The target is an EthD family reductase from an Alphaproteobacteria bacterium.

Target sequence: MSKTLIMVMVEKPESVSDNEFNRLYSDDHIPALLGVPGVHGAKRYKLNKVDGDLDVPTYFALYEVDSAETRSSEAWQTAANSGEWADKVRPLITKRMAITLDPID

Starting binder sequence: DEAALRARYGSGNPAEFRLLMAQAAVLREKLRAARRAGGRPGGLSAWQRESLARLYRHMVRPLRFVIRYSKDPRHRRESLRVLREILRLAR

This is the structural model for those sequences.
């Protein structure tokens, strides 16, 4: 069953430790977003390598969602800006991008 | 993390409570859907099941904290009602 995917790419702020960043991302931010209507799955990845010369952030989060509208919803924005992640990590992030991928098949 | 829960939920902040209740509603809907599927292969994918478990674990402790410590008795009562339903659906 093919679903729309949202891929969020972020660079970890130098001032936040790897352990704290990953803890807050995996245990606070991801679960908050899983509580948004239309979000059905979430999984995090760390960049292994880039074949080519693109400059991409280190950390990826993939979300299985109902549609592109899920990320623009008020519920998503409220949850994304909630919790300890919003207090301790999000204000320090300077490199972040998100793309939405619709299924072809 | 008790300090984070106290800062977020202890004073009865209406916006934080509304968010918690909205998230709990999504969890209940997902648990109801999982029960209807009965664990059949066509129900939830492995990714969806893992994600549901993550949401479940994330919700239980804040709800218990509100029940025990929130200064707003209406928040305590509603959180208890919601937690009981979540536990029933997860059985």
């Amino acid at each position: 069953m093919s679903k729309t995917l949202i891929m969020v790419m972020v660079e970890k702020p130098e001032s936040v430790s790897d352990n704290e960043f990953n803890r807050l991302y995996s245990d606070d931010h991801i679960p908050a977003l899983l509580g948004v209507p239309g979000v059905h799955g979430a999984k995090r990845y760390k960049l292994n390598k880039v074949d080519g010369d693109l400059d991409v952030p280190t950390y990826f989060a993939l979300y299985e969602v109902d549609s592109a509208e899920t990320r623009s919803s008020e519920a998503w924005q409220t949850a994304a800006n909630s919790g300890e992640w919003a207090d301790k990590v999000r204000p320090l992030i300077t490199k972040r991008m998100a793309i939405t991928l619709d299924p072809i098949d | 993390d008790e300090a984070a829960l106290r800062a977020r939920y202890g004073s009865g902040n209406p916006a934080e409570f509304r968010l918690l209740m909205a998230q709990a509603a999504v969890l209940r809907e997902k648990l109801r859907a999982a029960r209807r599927a009965g664990g059949r292969p066509g129900g939830l994918s492995a990714w969806q099941r893992e994600s549901l478990a993550r949401l479940y674990r994330h919700m239980v402790r804040p709800l218990r904290f509100v029940i025990r410590y929130s200064k707003d008795p209406r928040h305590r009562r509603e959180s208890l009602r919601v937690l009981r339903e979540i536990l029933r659906l997860a059985r």

Every structure and binding outcome described here is computed, not measured.

Design 1 changes binder serine 51 to leucine and arginine 54 to glutamine. Predicted affinity stands far below that of the reference, the starting binder. Both original residues, on helix 3, hydrogen-bond to the backbone of target Ala42. Leu51 retains only packing against target Leu34, Gln54 merely grazes the surface, and binder Lys30 also loses its backbone hydrogen bonds. Shedding these polar anchors plausibly explains the drop.

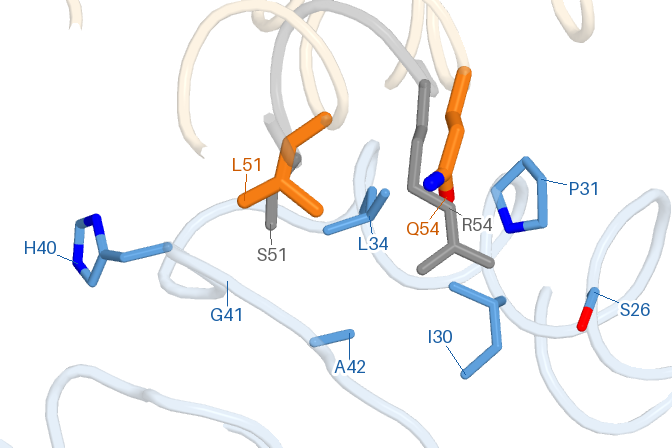
Serine 51 to leucine and arginine 54 to glutamine near target Leu34 and Ala42, with old side chains gray, new ones orange and target residues blue. Throughout, dashed lines are the polar contacts of just the one model drawn; the text counts only contacts that most of the models share.

Design 2 changes alanine 22 to leucine and leucine 55 to threonine. It is predicted to underperform the reference badly. Leu22 reaches target Pro37, but the shorter, more polar Thr55 gives up the packing of Leu55 against target Leu34 and Gly35. Binder Gln23 and Arg54 each lose a backbone hydrogen bond too.

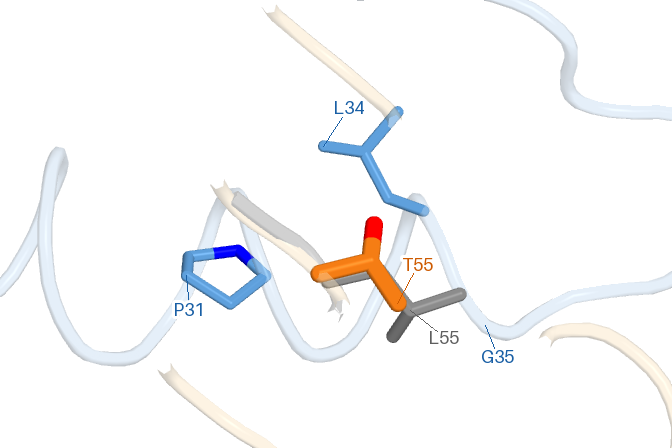
Leucine 55 to threonine beside target Pro31, Leu34 and Gly35.

Design 3 changes lysine 30 to arginine and serine 51 to tyrosine. The pair likely makes a far looser binder than the reference. No reliable bound arrangement emerges, so there are no new contacts to read. Tyrosine may be too bulky for the place Ser51 occupies against target Gly41, and arginine may not reproduce the hydrogen bonds from Lys30 to the target's Leu34 and Val39 backbone.

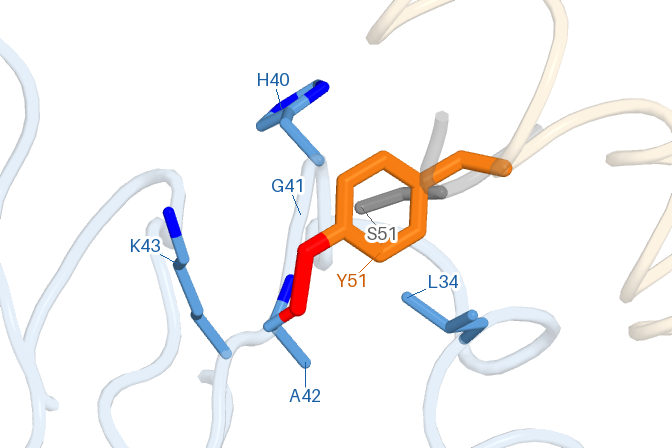
Serine 51 to tyrosine near target Leu34, Gly41 and Ala42.

Design 4 changes alanine 4 to phenylalanine and glutamine 48 to arginine. This is a predicted loss for binding. Phe4 settles against target Gly83 and Glu84, and Arg48 replaces a hydrogen bond to target Glu64 with a salt bridge. Both look favorable, and apart from a lost bond between binder Arg54 and target Ala42, the contacts offer little explanation.

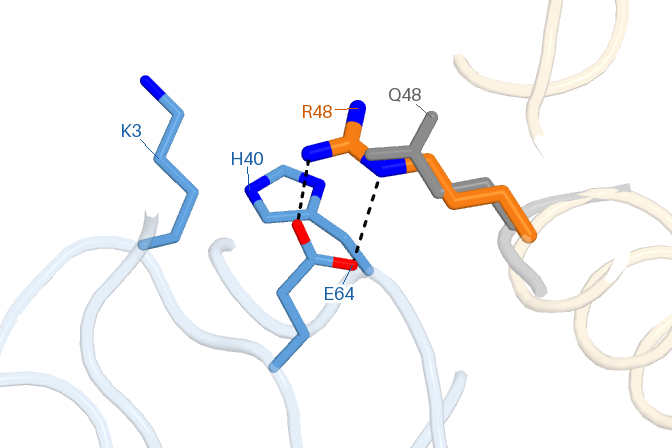
Glutamine 48 to arginine beside target His40 and Glu64.

Design 5 changes glutamine 23 to methionine and serine 51 to methionine. Adding these edits should make binding much weaker. The model cannot place the binder with confidence. Methionine's side chain cannot donate the hydrogen bonds that Gln23 and Ser51 make to the backbone of target Ala32 and Ala42, respectively, so either edit could be responsible.

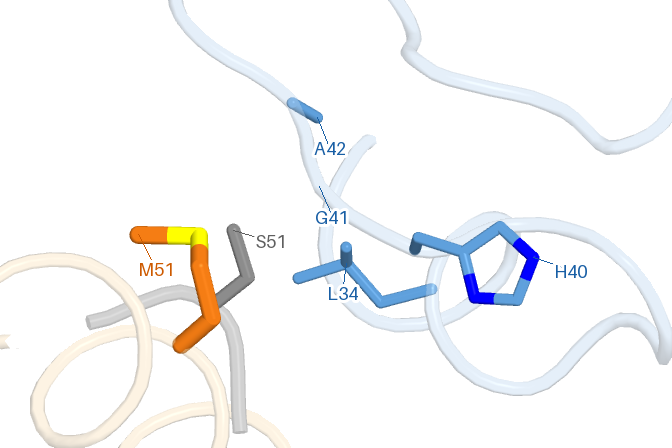
Serine 51 to methionine near target Leu34, Gly41 and Ala42.

Design 6 changes tryptophan 47 to glutamine and glutamine 48 to tyrosine. Predicted verdict: a severely impaired binder. Again the docking is uncertain. In the reference, Trp47 lies against target Leu5, Gly41, Ala42, Lys43, Leu62 and Glu64 and hydrogen-bonds to the Ala42 backbone. Glutamine probably cannot fill this broad site on the strands, though Tyr48 may share the blame.

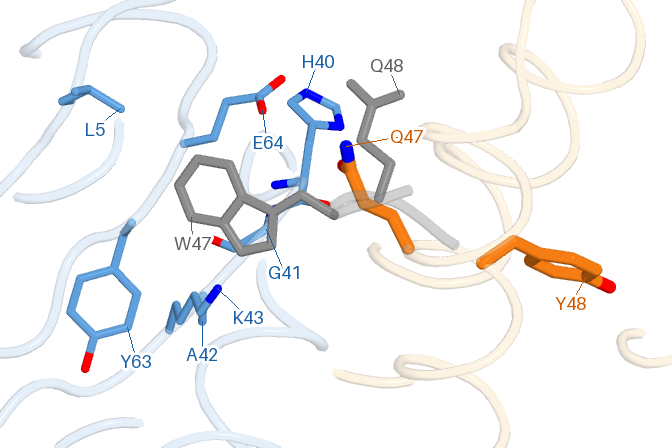
Tryptophan 47 to glutamine and glutamine 48 to tyrosine, laid onto the earlier design's pose near target Leu5, His40, Lys43 and Glu64.

Design 7 changes aspartate 1 to serine and valine 26 to threonine. Computed affinity is about level with that of the reference. Position 1 makes no lasting contact either way. On helix 2, Thr26 keeps valine's shape and trades packing on target Pro37 for a hydrogen bond to the Gly35 backbone. Binder Gln23 and Arg54 each lose a backbone bond, and the changes appear to balance.

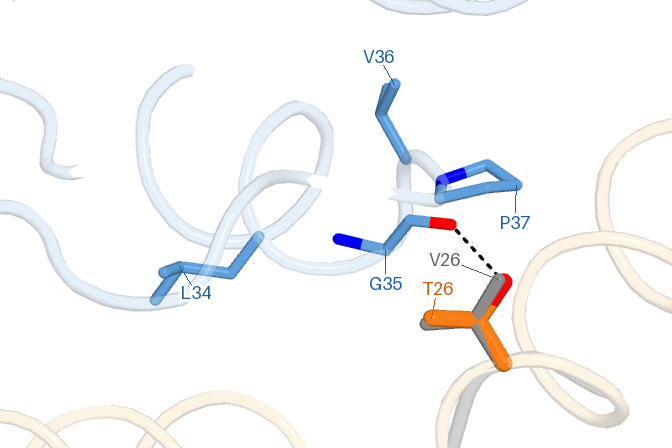
Valine 26 to threonine beside target Gly35 and Pro37.

Design 8 changes alanine 4 to isoleucine and serine 51 to isoleucine. The modelled binder falls far short of the reference. Ile4 stays clear of the target. Ile51 touches target Leu34 but loses Gly41 and the Ala42 hydrogen bond, while binder Trp47 loses its own Ala42 bond and some packing. A larger residue at 51 seems to unseat this tryptophan, a helical turn away.

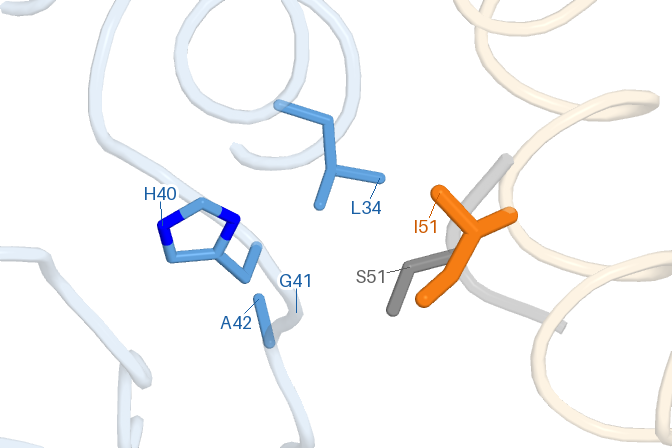
Serine 51 to isoleucine near target Leu34, Gly41 and Ala42.

Design 9 changes arginine 8 to isoleucine and valine 26 to glutamine. Together they likely leave the binder much looser than the reference. Position 8 gives up only glancing contacts, and Gln26 still meets target Gly35 and Pro37. However, binder Gln23 loses its hold on target Ala32 and Gly35, and Lys30 its bond to target Leu34. The longer side chain may displace helix 2.

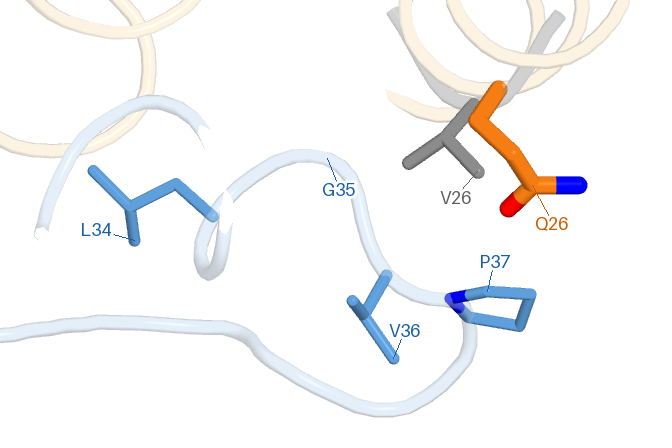
Valine 26 to glutamine beside target Gly35 and Pro37.

Design 10 changes arginine 54 to threonine and histidine 58 to tyrosine. The result is a predicted gain for binding. Thr54 forgoes arginine's hydrogen bonds to the target's Ser26 and Ala42 backbone and rests on Pro31 and Leu34. Tyr58 extends histidine's contact with target Pro31 to Ala32, and binder Ala4 and Leu19 gain packing on target Glu84 and Ala79, respectively. Better coverage of a nonpolar helix face may explain the gain, though neither edit is isolated. Both carry forward as the new reference.

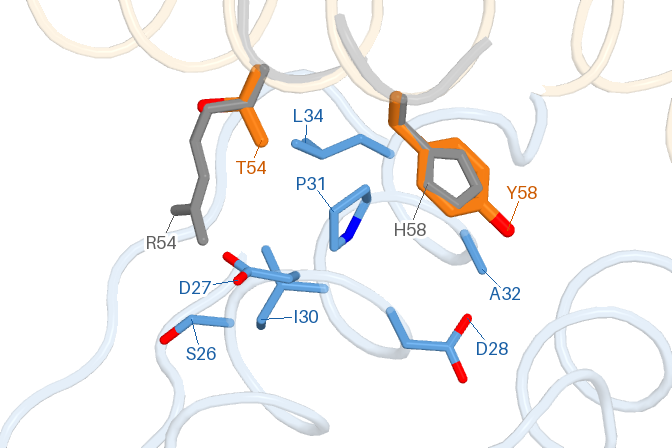
Arginine 54 to threonine and histidine 58 to tyrosine near target Ser26, Pro31, Ala32 and Leu34.

Design 11 changes valine 26 to threonine and leucine 87 to glutamate. These edits should leave binding about the same. Position 87, on helix 4, has no stable contact. Thr26 again hydrogen-bonds to the backbone of target Gly35, apparently offsetting lost packing on Val36 and Pro37.

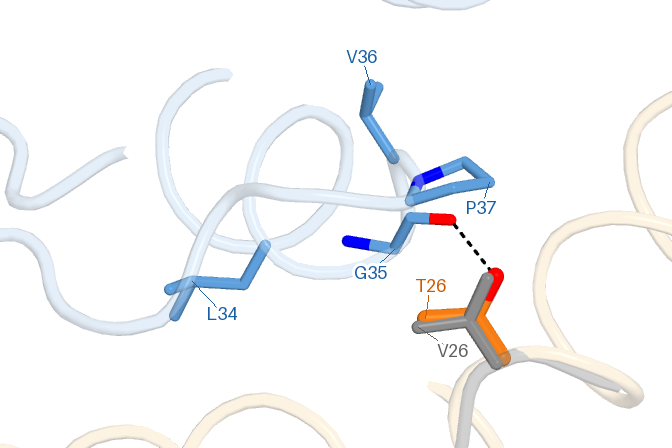
Valine 26 to threonine near target Gly35, Val36 and Pro37.

Design 12 changes tyrosine 58 to tryptophan and proline 62 to histidine. Verdict from the model: an improved binder. Trp58 covers the same target residues, Pro31 and Ala32, and position 62 makes no persistent contact, so the contacts do not explain the gain. A broader ring could help, as could removing a proline from helix 3. This design becomes the reference.

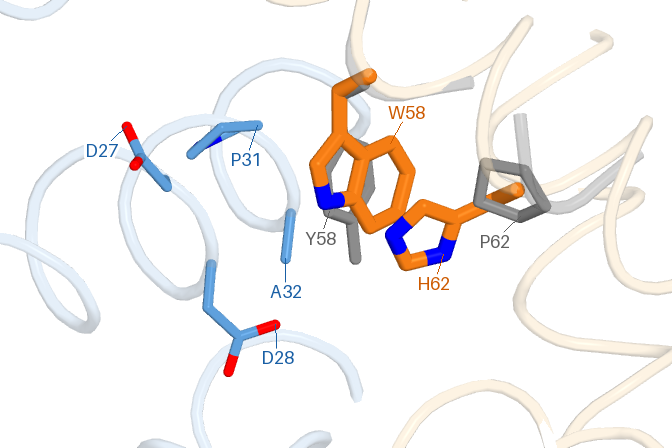
Tyrosine 58 to tryptophan and proline 62 to histidine, with target Pro31 and Ala32.

Design 13 changes valine 26 to methionine and tryptophan 58 to lysine. Expected affinity lies well below that of the reference. Met26 loses target Val36, Lys58 loses target Ala32, and binder Leu19 leaves target Thr78 and Ala79. A new salt bridge from binder Arg8 to target Asp28 does not appear to compensate. Either the extra length at 26 or the missing ring at 58 could be costly.

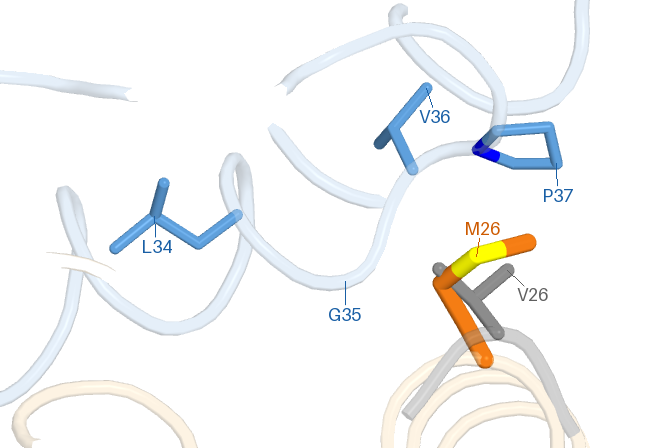
Valine 26 to methionine near target Gly35, Val36 and Pro37.

Design 14 changes tryptophan 58 to tyrosine and methionine 59 to valine. It is predicted to roughly match the reference. Tyr58 keeps target Pro31 and Ala32, position 59 stays off the interface, and binder Val26 slips from target Val36. Either ring seems adequate, hinting that His62 contributes to the gain in design 12.

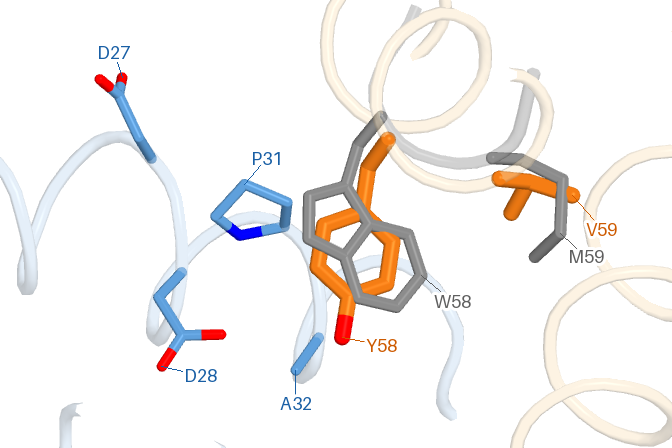
Tryptophan 58 to tyrosine and methionine 59 to valine, with target Pro31 and Ala32.

Design 15 changes alanine 22 to leucine and glutamine 48 to aspartate. The binder is likely neither tighter nor looser than the reference. Asp48 loses glutamine's packing and hydrogen bond and brings a negative charge near target Glu64. Leu22 again reaches target Pro37 and may offset that cost. Its tolerance here points to Thr55 as the likelier problem in design 2.

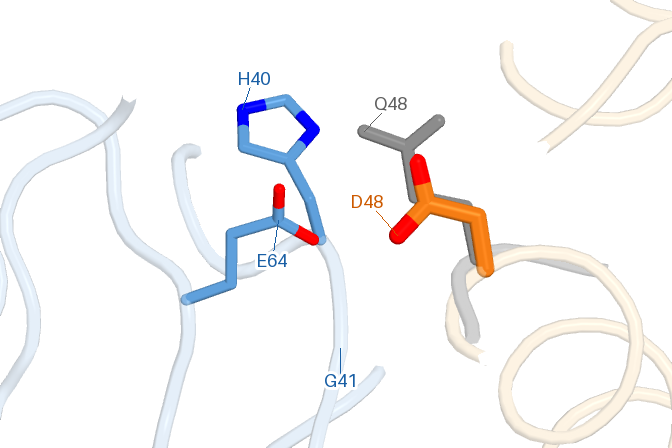
Glutamine 48 to aspartate beside target His40 and Glu64.

Design 16 changes lysine 30 to methionine and glutamine 48 to alanine. The prediction is a large loss for binding. Met30 lacks the amine that bonds to the backbone of target Leu34 and Val39, while Ala48 loses target Glu64 and only brushes His40. Since design 15 tolerates losing Gln48, the missing lysine is the stronger suspect.

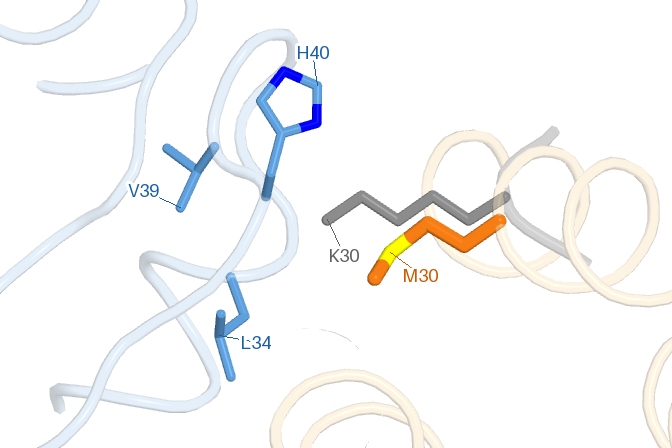
Lysine 30 to methionine near target Leu34, Val39 and His40.

The best overall is design 12, carrying arginine 54 to threonine, histidine 58 to tryptophan and proline 62 to histidine. It has a confidently modelled interface and is predicted to bind far better than the starting binder.

Final sequence: DEAALRARYGSGNPAEFRLLMAQAAVLREKLRAARRAGGRPGGLSAWQRESLATLYRWMVRHLRFVIRYSKDPRHRRESLRVLREILRLAR

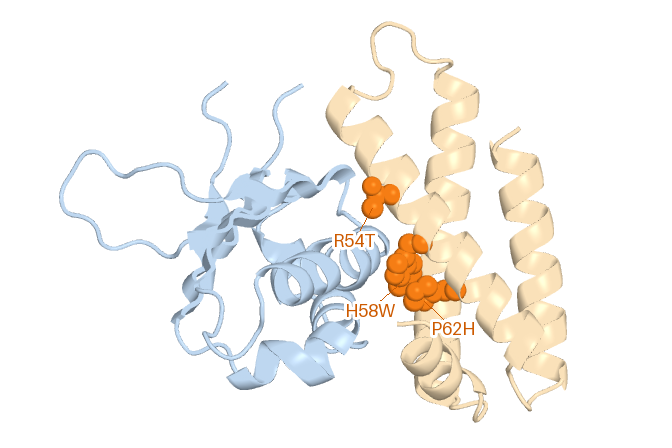
The final complex, with the target pale blue, the binder pale orange and side chains that differ from the start as orange spheres.

The predictions favor a binder that bonds to this target's exposed backbone and covers its nonpolar patches, although paired edits make each assignment an inference. On helix 3, they favor tryptophan at 47 against the target's strands and a small hydrogen-bonding serine at 51 beside target Ala42. Target Pro31, Ala32, Leu34 and Gly35 are best covered by threonine at 54, leucine at 55 and tyrosine or tryptophan at 58, with histidine rather than proline further along at 62. On helix 2, the preference is for the donors Gln23 and Lys30, a compact valine or threonine at 26, and Leu19 against target Thr78 and Ala79.

The predictions argue against bulk at 51, long side chains at 26, a shorter polar residue at 55, lysine at 58, and replacing Trp47 or Lys30. Position 48 is more forgiving, but neither design that adds a salt bridge at 48 or 8 improves predicted binding.